Antibody Fv variants against a bacterial cytotoxin

The starting design was an antibody Fv modelled against a bacterial cytotoxin, with its heavy chain loops lying across a partly hydrophobic surface and its light chain CDR-L1 facing a cluster of arginines. All structures were predicted, and every change in binding was a computer model's assessment of them, not a measurement.

Target sequence: MYKLKVPNDIAELIRNMHPYLKKKVRASLQTILSDPYSGKALKDELADLRSFRVGRFRVIYRISDQKLIEIVAIGPRENIYEETFRLLKRK

Starting design: VH: QVQLVQSGAEVKKPGASVKVSCKASGYTFKLHYIHWVRQAPGQGLEWMGRIYPYSGSTKYAPRLQDRVTMTRDTSTSTVYMELSSLRSEDTAVYYCARKDLYQVGDEPPEFYWGQGTTVTVSS VL: DVVMTQSPLSLPVTLGQPASISCKSSQSLLDDVGETPLNWFQQRPGQSPRRLIYKVSNRGSGVPDRFSGSGSGTDFTLKISRVEAEDVGVYYCMQDLDGLSTFGQGTRLEIK

Predicted complex (target, then binder):
Amino acid sequence: MYKLKVPNDIAELIRNMHPYLKKKVRASLQTILSDPYSGKALKDELADLRSFRVGRFRVIYRISDQKLIEIVAIGPRENIYEETFRLLKRK
Amino acid sequence: QVQLVQSGAEVKKPGASVKVSCKASGYTFKLHYIHWVRQAPGQGLEWMGRIYPYSGSTKYAPRLQDRVTMTRDTSTSTVYMELSSLRSEDTAVYYCARKDLYQVGDEPPEFYWGQGTTVTVSS
Amino acid sequence: DVVMTQSPLSLPVTLGQPASISCKSSQSLLDDVGETPLNWFQQRPGQSPRRLIYKVSNRGSGVPDRFSGSGSGTDFTLKISRVEAEDVGVYYCMQDLDGLSTFGQGTRLEIK
């Protein structure tokens, strides 16, 4: 069974979403949990990450060898890949 | 109810800078783009750029990218647009606007406008 | 950057008659998720703009059904089936592809 890790800042972001978007995002997390490879595999500097589409938003996540799914970022498609790259670089 | 309230009118000399504020209320501030659009007297609408308040990510119109800076303060739900090296042609009404990033049920997404801020650049 | 070209720039119309406004983009507006972020705005005299149409053909909230949008790729049209006195104003198309937006020049609609 895969396990889902949602960092505190992302959990807070989801908690503060409009209920309509929150419902779609939560449903997407369930889909990712049940089918971890359903998201699009990313390339280059983001090659170990996947992107799941939620309308104009993307859920960026990583699958580890221990069946852990880590949510890395959530945001609009136009910004999210550059923002994710910056986030990973600054860790 | 969504409201965008902008700072008051400004009169500036050529070469100065102006910083216009846009305070948002009635929605989750971080999760919608804020656009800036200006309109010179008797002219059409010109898109200046937008900011995503959650991350601070910006995109600017190529014509303006060397002179415009957009920022936000999430603690006060406020975005700012700063235009530097002002010229007389920058005289305009400056609008902030919120574009919905998602649709709620069957309701159409909205595009909400601030009241506008008049900036006059004159010698 | 994507250039939006409207025609006509001035549109005198007899009350009750149809009106049609063209908008052409310098490149396709079809995005990577299969949507076309082409909007139409109305600006009545002395007012802030309001969005009439989003995603080519979808009417905004409270927009009368006499307004319709159509088109694809690079060619788009706004139609008013029966022009009313309240329709006087300037109409703008706007593209929002990849978060970098541009407006057309505007079309001034007047009752002749």
């Amino acid at each position: 069974m895969y396990k889902l890790k949602v960092p505190n800042d992302i959990a807070e972001l989801i908690r503060n979403m409009h209920p309509y978007l929150k419902k779609k995002v939560r449903a997407s997390l369930q889909t990712i949990l049940s089918d971890p490879y359903s998201g699009k595999a990313l390339k280059d500097e983001l090659a170990d990450l996947r992107s799941f589409r939620v309308g104009r938003f993307r859920v960026i996540y990583r699958i580890s060898d221990q069946k852990l799914i880590e949510i890395v970022a959530i945001g609009p498609r136009e910004n999210i890949y550059e923002e994710t790259f910056r986030l990973l670089k600054r860790k | 109810q969504v409201q965008l309230v902008q700072s008051g009118a400004e009169v500036k000399k050529p070469g100065a800078s102006v910083k216009v504020s846009c305070k948002a209320s009635g929605y989750t501030f971080k999760l919608h783009y804020i656009h800036w659009v200006r309109q010179a007297p008797g002219q059409g609408l010109e898109w200046m750029g937008r900011i995503y308040p959650y991350s601070g990510s910006t995109k600017y119109a190529p014509r303006l990218q060397d002179r415009v800076t957009m920022t936000r303060d999430t603690s006060t739900s406020t975005v700012y647009m700063e235009l530097s090296s002002l010229r007389s042609e920058d005289t305009a009404v400056y609008y902030c606007a919120r574009k919905d990033l998602y649709q709620v049920g069957d309701e159409p997404p909205e595009f909400y406008w601030g009241q506008g801020t008049t900036v006059t650049v004159s010698s | 950057d994507v250039v939006m070209t409207q025609s006509p720039l001035s549109l005198p119309v007899t009350l009750g008659q149809p009106a049609s406004i063209s908008c052409k983009s310098s490149q396709s507006l079809l995005d990577d998720v299969g949507e076309t972020p082409l909007n139409w705005f109305q600006q009545r005299p002395g007012q802030s703009p309001r969005r009439l149409i989003y995603k080519v053909s979808n009417r905004g909230s409270g927009v009368p059904d006499r307004f319709s949008g159509s088109g694809s790729g690079t060619d788009f049209t706004l139609k008013i089936s029966r022009v009313e006195a309240e329709d006087v104003g300037v109409y703008y198309c706007m593209q929002d592809l990849d978060g970098l937006s541009t407006f057309g020049q505007g079309t001034r609609l007047e009752i002749k």

Residues are numbered sequentially along each chain, not by an antibody scheme, and binder residues are marked heavy or light. Heavy Leu31 and Tyr54 rested on target Leu13, while heavy Tyr33, Tyr52 and Leu101 gathered around target Pro76. Heavy Tyr102 and Val104 lay against target His18, and CDR-H2 hydrogen bonded to target Asn79 and Glu83. Acidic residues of CDR-L1 paired with target Arg56 and Arg77. Each round was compared with its parent, the best design up to that point.

Round 1. Heavy Tyr33Glu, in CDR-H1, ranked far worse. The tyrosine had rested on target Pro76 and hydrogen bonded to target Glu78, whereas the variant could not be placed reliably. Glutamate probably suffered both from lacking a ring and from bringing negative charge close to Glu78.

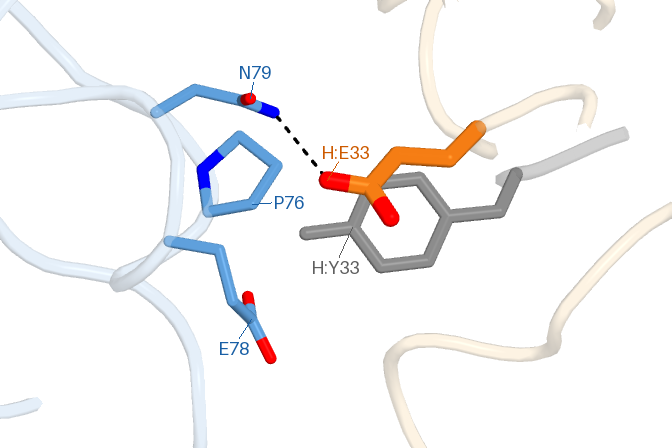
Heavy Tyr33Glu is shown with the old side chain in gray, the new one in orange, and target Pro76, Glu78 and Asn79 in blue. Dashes in these pictures mark polar contacts in a single prediction; the text goes by what most predictions agree on, which may be fewer bonds.

Round 2. Light Glu35Asp and light Pro37Gln, both in CDR-L1, left predicted binding about the same. The shorter acid lost the salt bridge to target Arg56, and the glutamine, replacing a proline with no lasting target contact, only grazed that arginine. Neither replacement was kept.

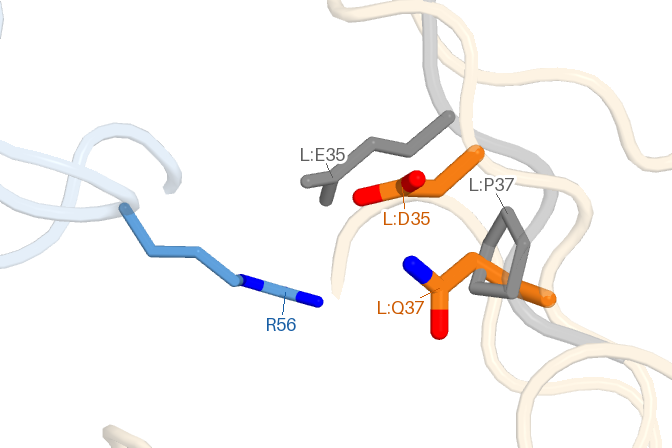
Light Glu35Asp and Pro37Gln are shown with target Arg56.

Round 3. Heavy Leu31Met, in CDR-H1, ranked level with the parent and was not carried forward. Methionine kept leucine's contacts with target Leu13 and Met17 and also reached Phe57, while light Asp31 lost its salt bridge to target Arg56. Either hydrophobic side chain seemed to suit this patch.

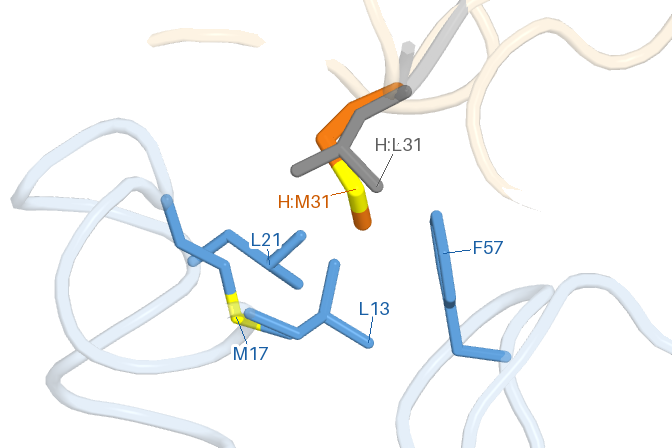
Heavy Leu31Met is shown among target Leu13, Met17, Leu21 and Phe57.

Round 4. With light Glu35Asp alone, predicted binding was essentially unchanged, and the parent stayed. The salt bridge to target Arg56 dwindled to a glancing contact, and light Asp31 lost its own bridge to that residue. These pairings apparently contributed little.

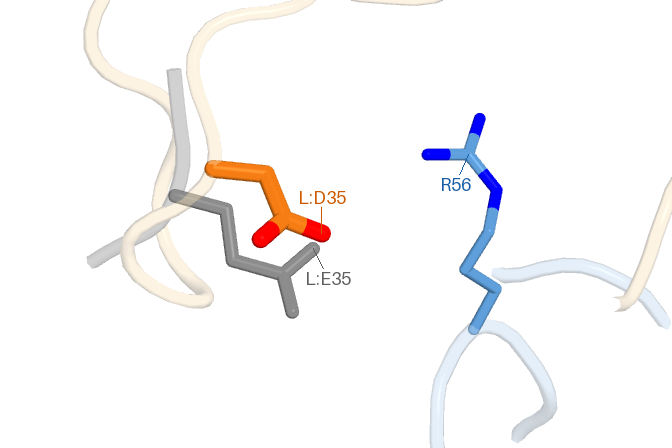
Light Glu35Asp is shown beside target Arg56.

Round 5. Combining heavy Tyr52Val in CDR-H2 with light Gly99Tyr in CDR-L3 greatly reduced predicted binding. In the parent, the tyrosine had lain against target Pro76 and the glycine had just brushed target Glu78. The variant gave no dependable pose. A lost ring, crowding by the new one, or both could have been responsible.

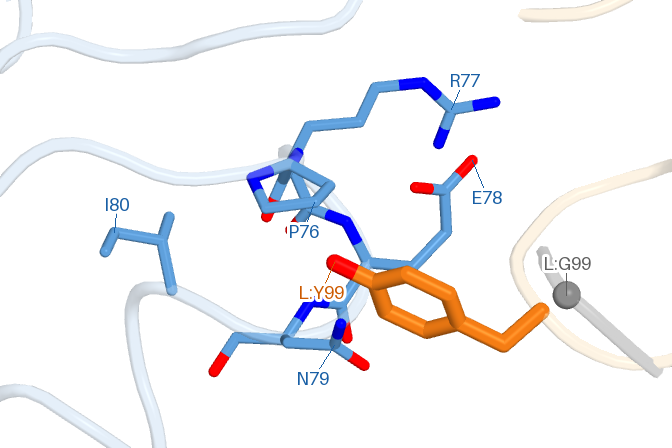
Light Gly99Tyr is laid onto the parent's pose, near target Pro76, Arg77, Glu78 and Asn79.

Round 6. Heavy Tyr102Phe, in CDR-H3, ranked worse. The tyrosine had nestled among target His18, Leu21 and Phe57, and without its hydroxyl the position of the Fv became uncertain. No hydrogen bond to the target had been seen for that group, so the contacts did not explain the loss.

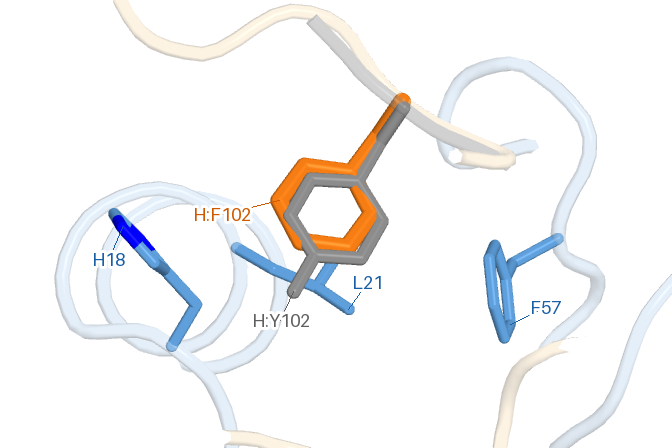
Heavy Tyr102Phe is shown with target His18, Leu21 and Phe57.

Round 7. Heavy Arg50Tyr, in CDR-H2, ranked far below the parent. Arginine had hydrogen bonded to Asn79 in a target helix, and no trustworthy arrangement emerged for the variant. A rigid ring may have been unable to stand in for the long, flexible donor, whose charge may also have suited nearby target Glu78.

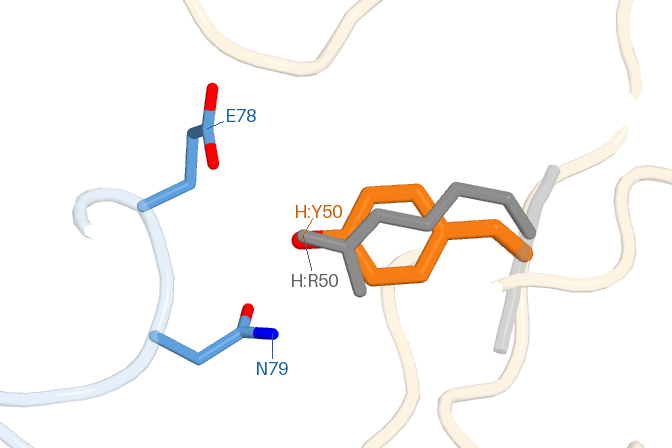
Heavy Arg50Tyr is laid onto the parent's pose, beside target Glu78 and Asn79.

Round 8. Light Val33Asp, in CDR-L1, improved predicted binding. Valine had simply leaned on target Arg53; aspartate kept that contact and formed salt bridges with target Arg53, Arg58 and Arg77. A carboxylate within this basic cluster appeared to outweigh the losses elsewhere, which included the bridges from light Asp31 to target Arg56 and from light Asp32 to target Arg77. This variant became the parent.

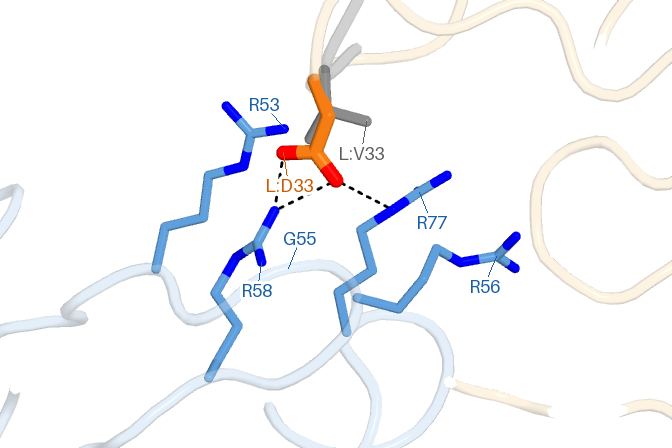
Light Val33Asp is shown with target Arg53, Arg56, Arg58 and Arg77.

Round 9. Heavy Tyr33Phe together with heavy Tyr102Phe made no appreciable difference to the ranking, and neither was kept. Heavy Phe33 lay against target Pro76, Glu78 and Asn79 without the tyrosine's hydrogen bonds, and heavy Phe102 retained the contacts of the old ring. Heavy Tyr27 and Thr28 reached target His18, while heavy Ser57 left target Asn79. Read with round 1, this suggested that the ring at heavy position 33 mattered more than the hydroxyl. Why heavy Phe102 was tolerated here but not in round 6 was unclear, since both the parent and the accompanying replacement differed.

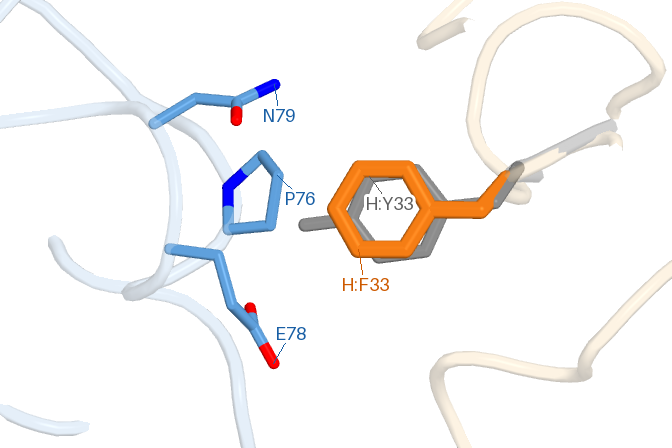
Heavy Tyr33Phe is shown with target Pro76, Glu78 and Asn79.

Round 10. Heavy Val104Pro in CDR-H3, paired with light Asp96Tyr in CDR-L3, ranked far worse. Proline kept valine's contact with target His18 but lost Tyr20, and light position 96 only skimmed target Arg56 before and after. Elsewhere, heavy Ser57 parted from target Asn79, though heavy Tyr27 and light Glu35 gained contacts. Proline may have distorted the loop, or an acid near Arg56 may have been missed; the two effects could not be separated.

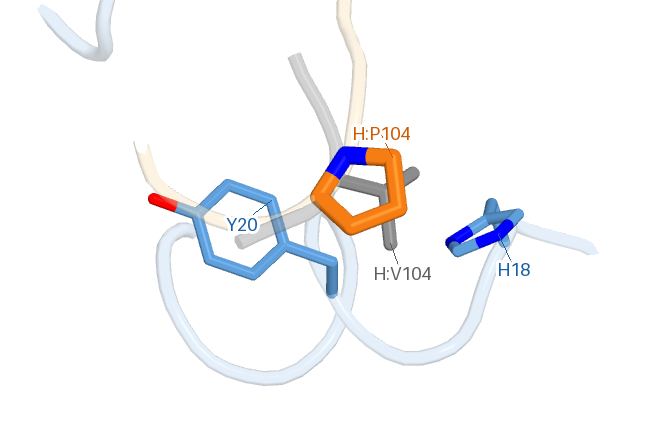
Heavy Val104Pro is shown with target His18 and Tyr20.

Round 11. Heavy Ser55Tyr, in CDR-H2, reduced predicted binding. Serine's hydrogen bond to target Glu83 gave way to one with the backbone of target Ile74, and the ring pressed against target Ile74, Ile80 and Glu83. The broader contact did not help, perhaps because a small donor fitted better beside this helix.

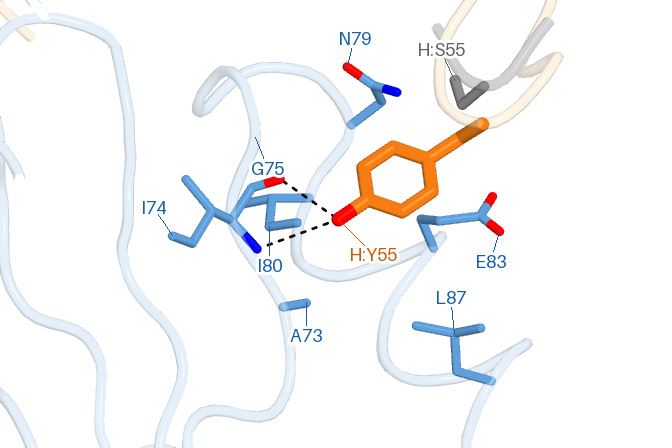
Heavy Ser55Tyr is shown among target Ile74, Asn79, Ile80 and Glu83.

Round 12. Heavy Lys99Asp and heavy Val104Tyr, both in CDR-H3, ranked better and were carried into the new parent. Lysine had held a positive charge close to target Arg56, and aspartate turned that likely repulsion into a salt bridge. Arg56 also gained a backbone hydrogen bond with heavy Asp100 and contact with heavy Leu101. The tyrosine covered target His18 and Tyr20, as valine had. The contacts pointed to the charge reversal, although this round alone could not assign the credit.

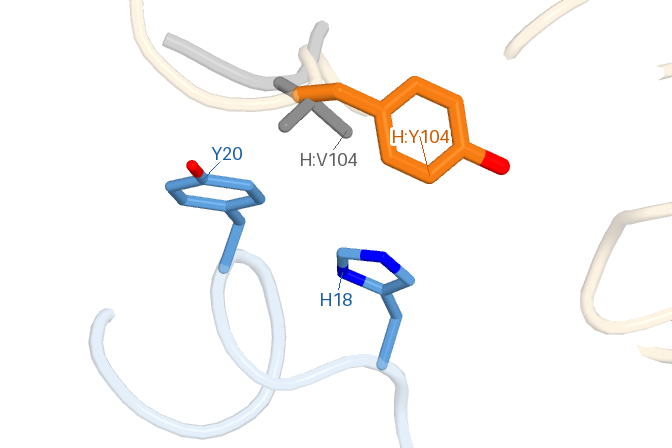
Heavy Val104Tyr is shown with target His18 and Tyr20.

Round 13. With heavy Ser55Arg and heavy Asp100Gln, predicted binding was reduced. Arginine exchanged serine's hydrogen bond to target Glu83 for a salt bridge to target Asp9 and packing against target Glu83 and Leu87. Glutamine lost the backbone hydrogen bond to target Arg56 and scarcely reached it. Either replacement could have been at fault, though a large residue at heavy position 55 had also fared poorly in round 11.

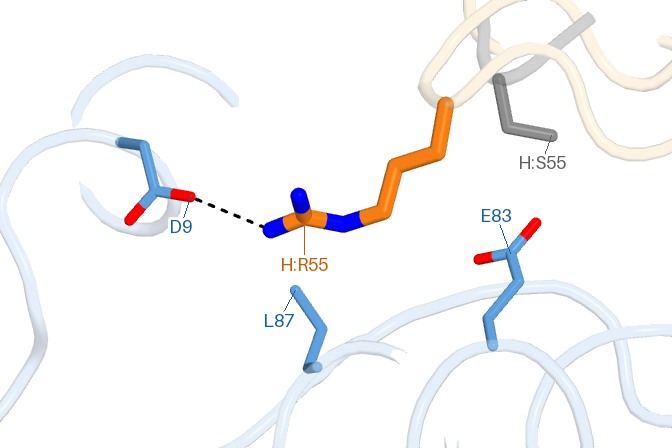
Heavy Ser55Arg is shown with target Asp9, Glu83 and Leu87.

Round 14. Heavy Asp99Val ranked worse than the parent. Valine made no lasting contact with the target, so the salt bridge to target Arg56 disappeared, along with the backbone hydrogen bond of heavy Asp100. New contacts with target Asn79 did not compensate. The acid therefore seemed useful in itself, beyond removing the lysine's charge.

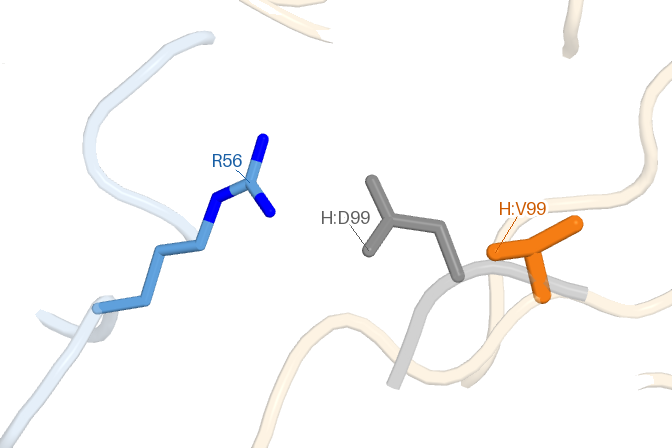
Heavy Asp99Val is shown with target Arg56.

Round 15. Heavy Tyr104Val, a return to the starting residue, improved predicted binding and was kept. Both side chains lay on target His18 and Tyr20, so the contacts offered no clear reason. With valine restored, however, the gain in round 12 could be credited to heavy Lys99Asp.

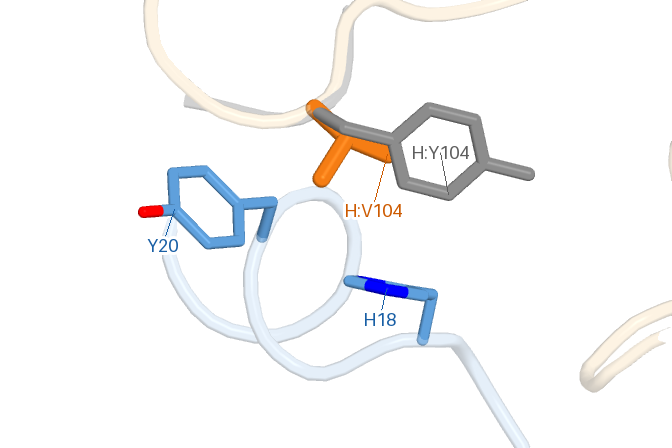
Heavy Tyr104Val is shown beside target His18 and Tyr20.

The best design overall came from round 15. It ranked far better than the start, had a confidently predicted interface, and differed only by light Val33Asp and heavy Lys99Asp.

Final design: VH: QVQLVQSGAEVKKPGASVKVSCKASGYTFKLHYIHWVRQAPGQGLEWMGRIYPYSGSTKYAPRLQDRVTMTRDTSTSTVYMELSSLRSEDTAVYYCARDDLYQVGDEPPEFYWGQGTTVTVSS VL: DVVMTQSPLSLPVTLGQPASISCKSSQSLLDDDGETPLNWFQQRPGQSPRRLIYKVSNRGSGVPDRFSGSGSGTDFTLKISRVEAEDVGVYYCMQDLDGLSTFGQGTRLEIK

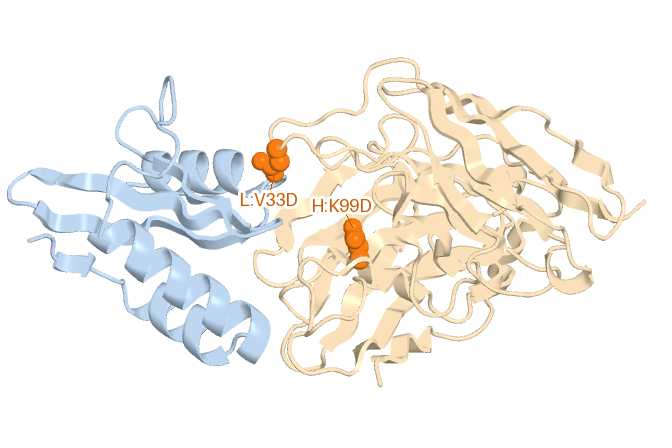
The whole final complex is shown with the target in pale blue, the binder in pale orange, and the side chains that differ from the start as orange spheres.

Against this target, the predictions favored well-placed acids facing the arginines: aspartate at light position 33 for target Arg53, Arg58 and Arg77, and aspartate at heavy position 99 for target Arg56. They also favored an aromatic ring at heavy position 33 over target Pro76, heavy Arg50 as a donor to target Asn79, and the small heavy Ser55 beside target Glu83. Around target His18, heavy Tyr102 was the safer ring and heavy Val104 was preferred to tyrosine. Heavy Tyr52, heavy Asp100 and light Asp96 also contacted the target in the final model, but had been changed only in paired replacements. Heavy position 31 and light position 35 accepted conservative changes. The predictions argued against lysine or valine at heavy position 99, glutamate at heavy 33, tyrosine at heavy 50 and bulk at heavy 55, even where that bulk added contacts.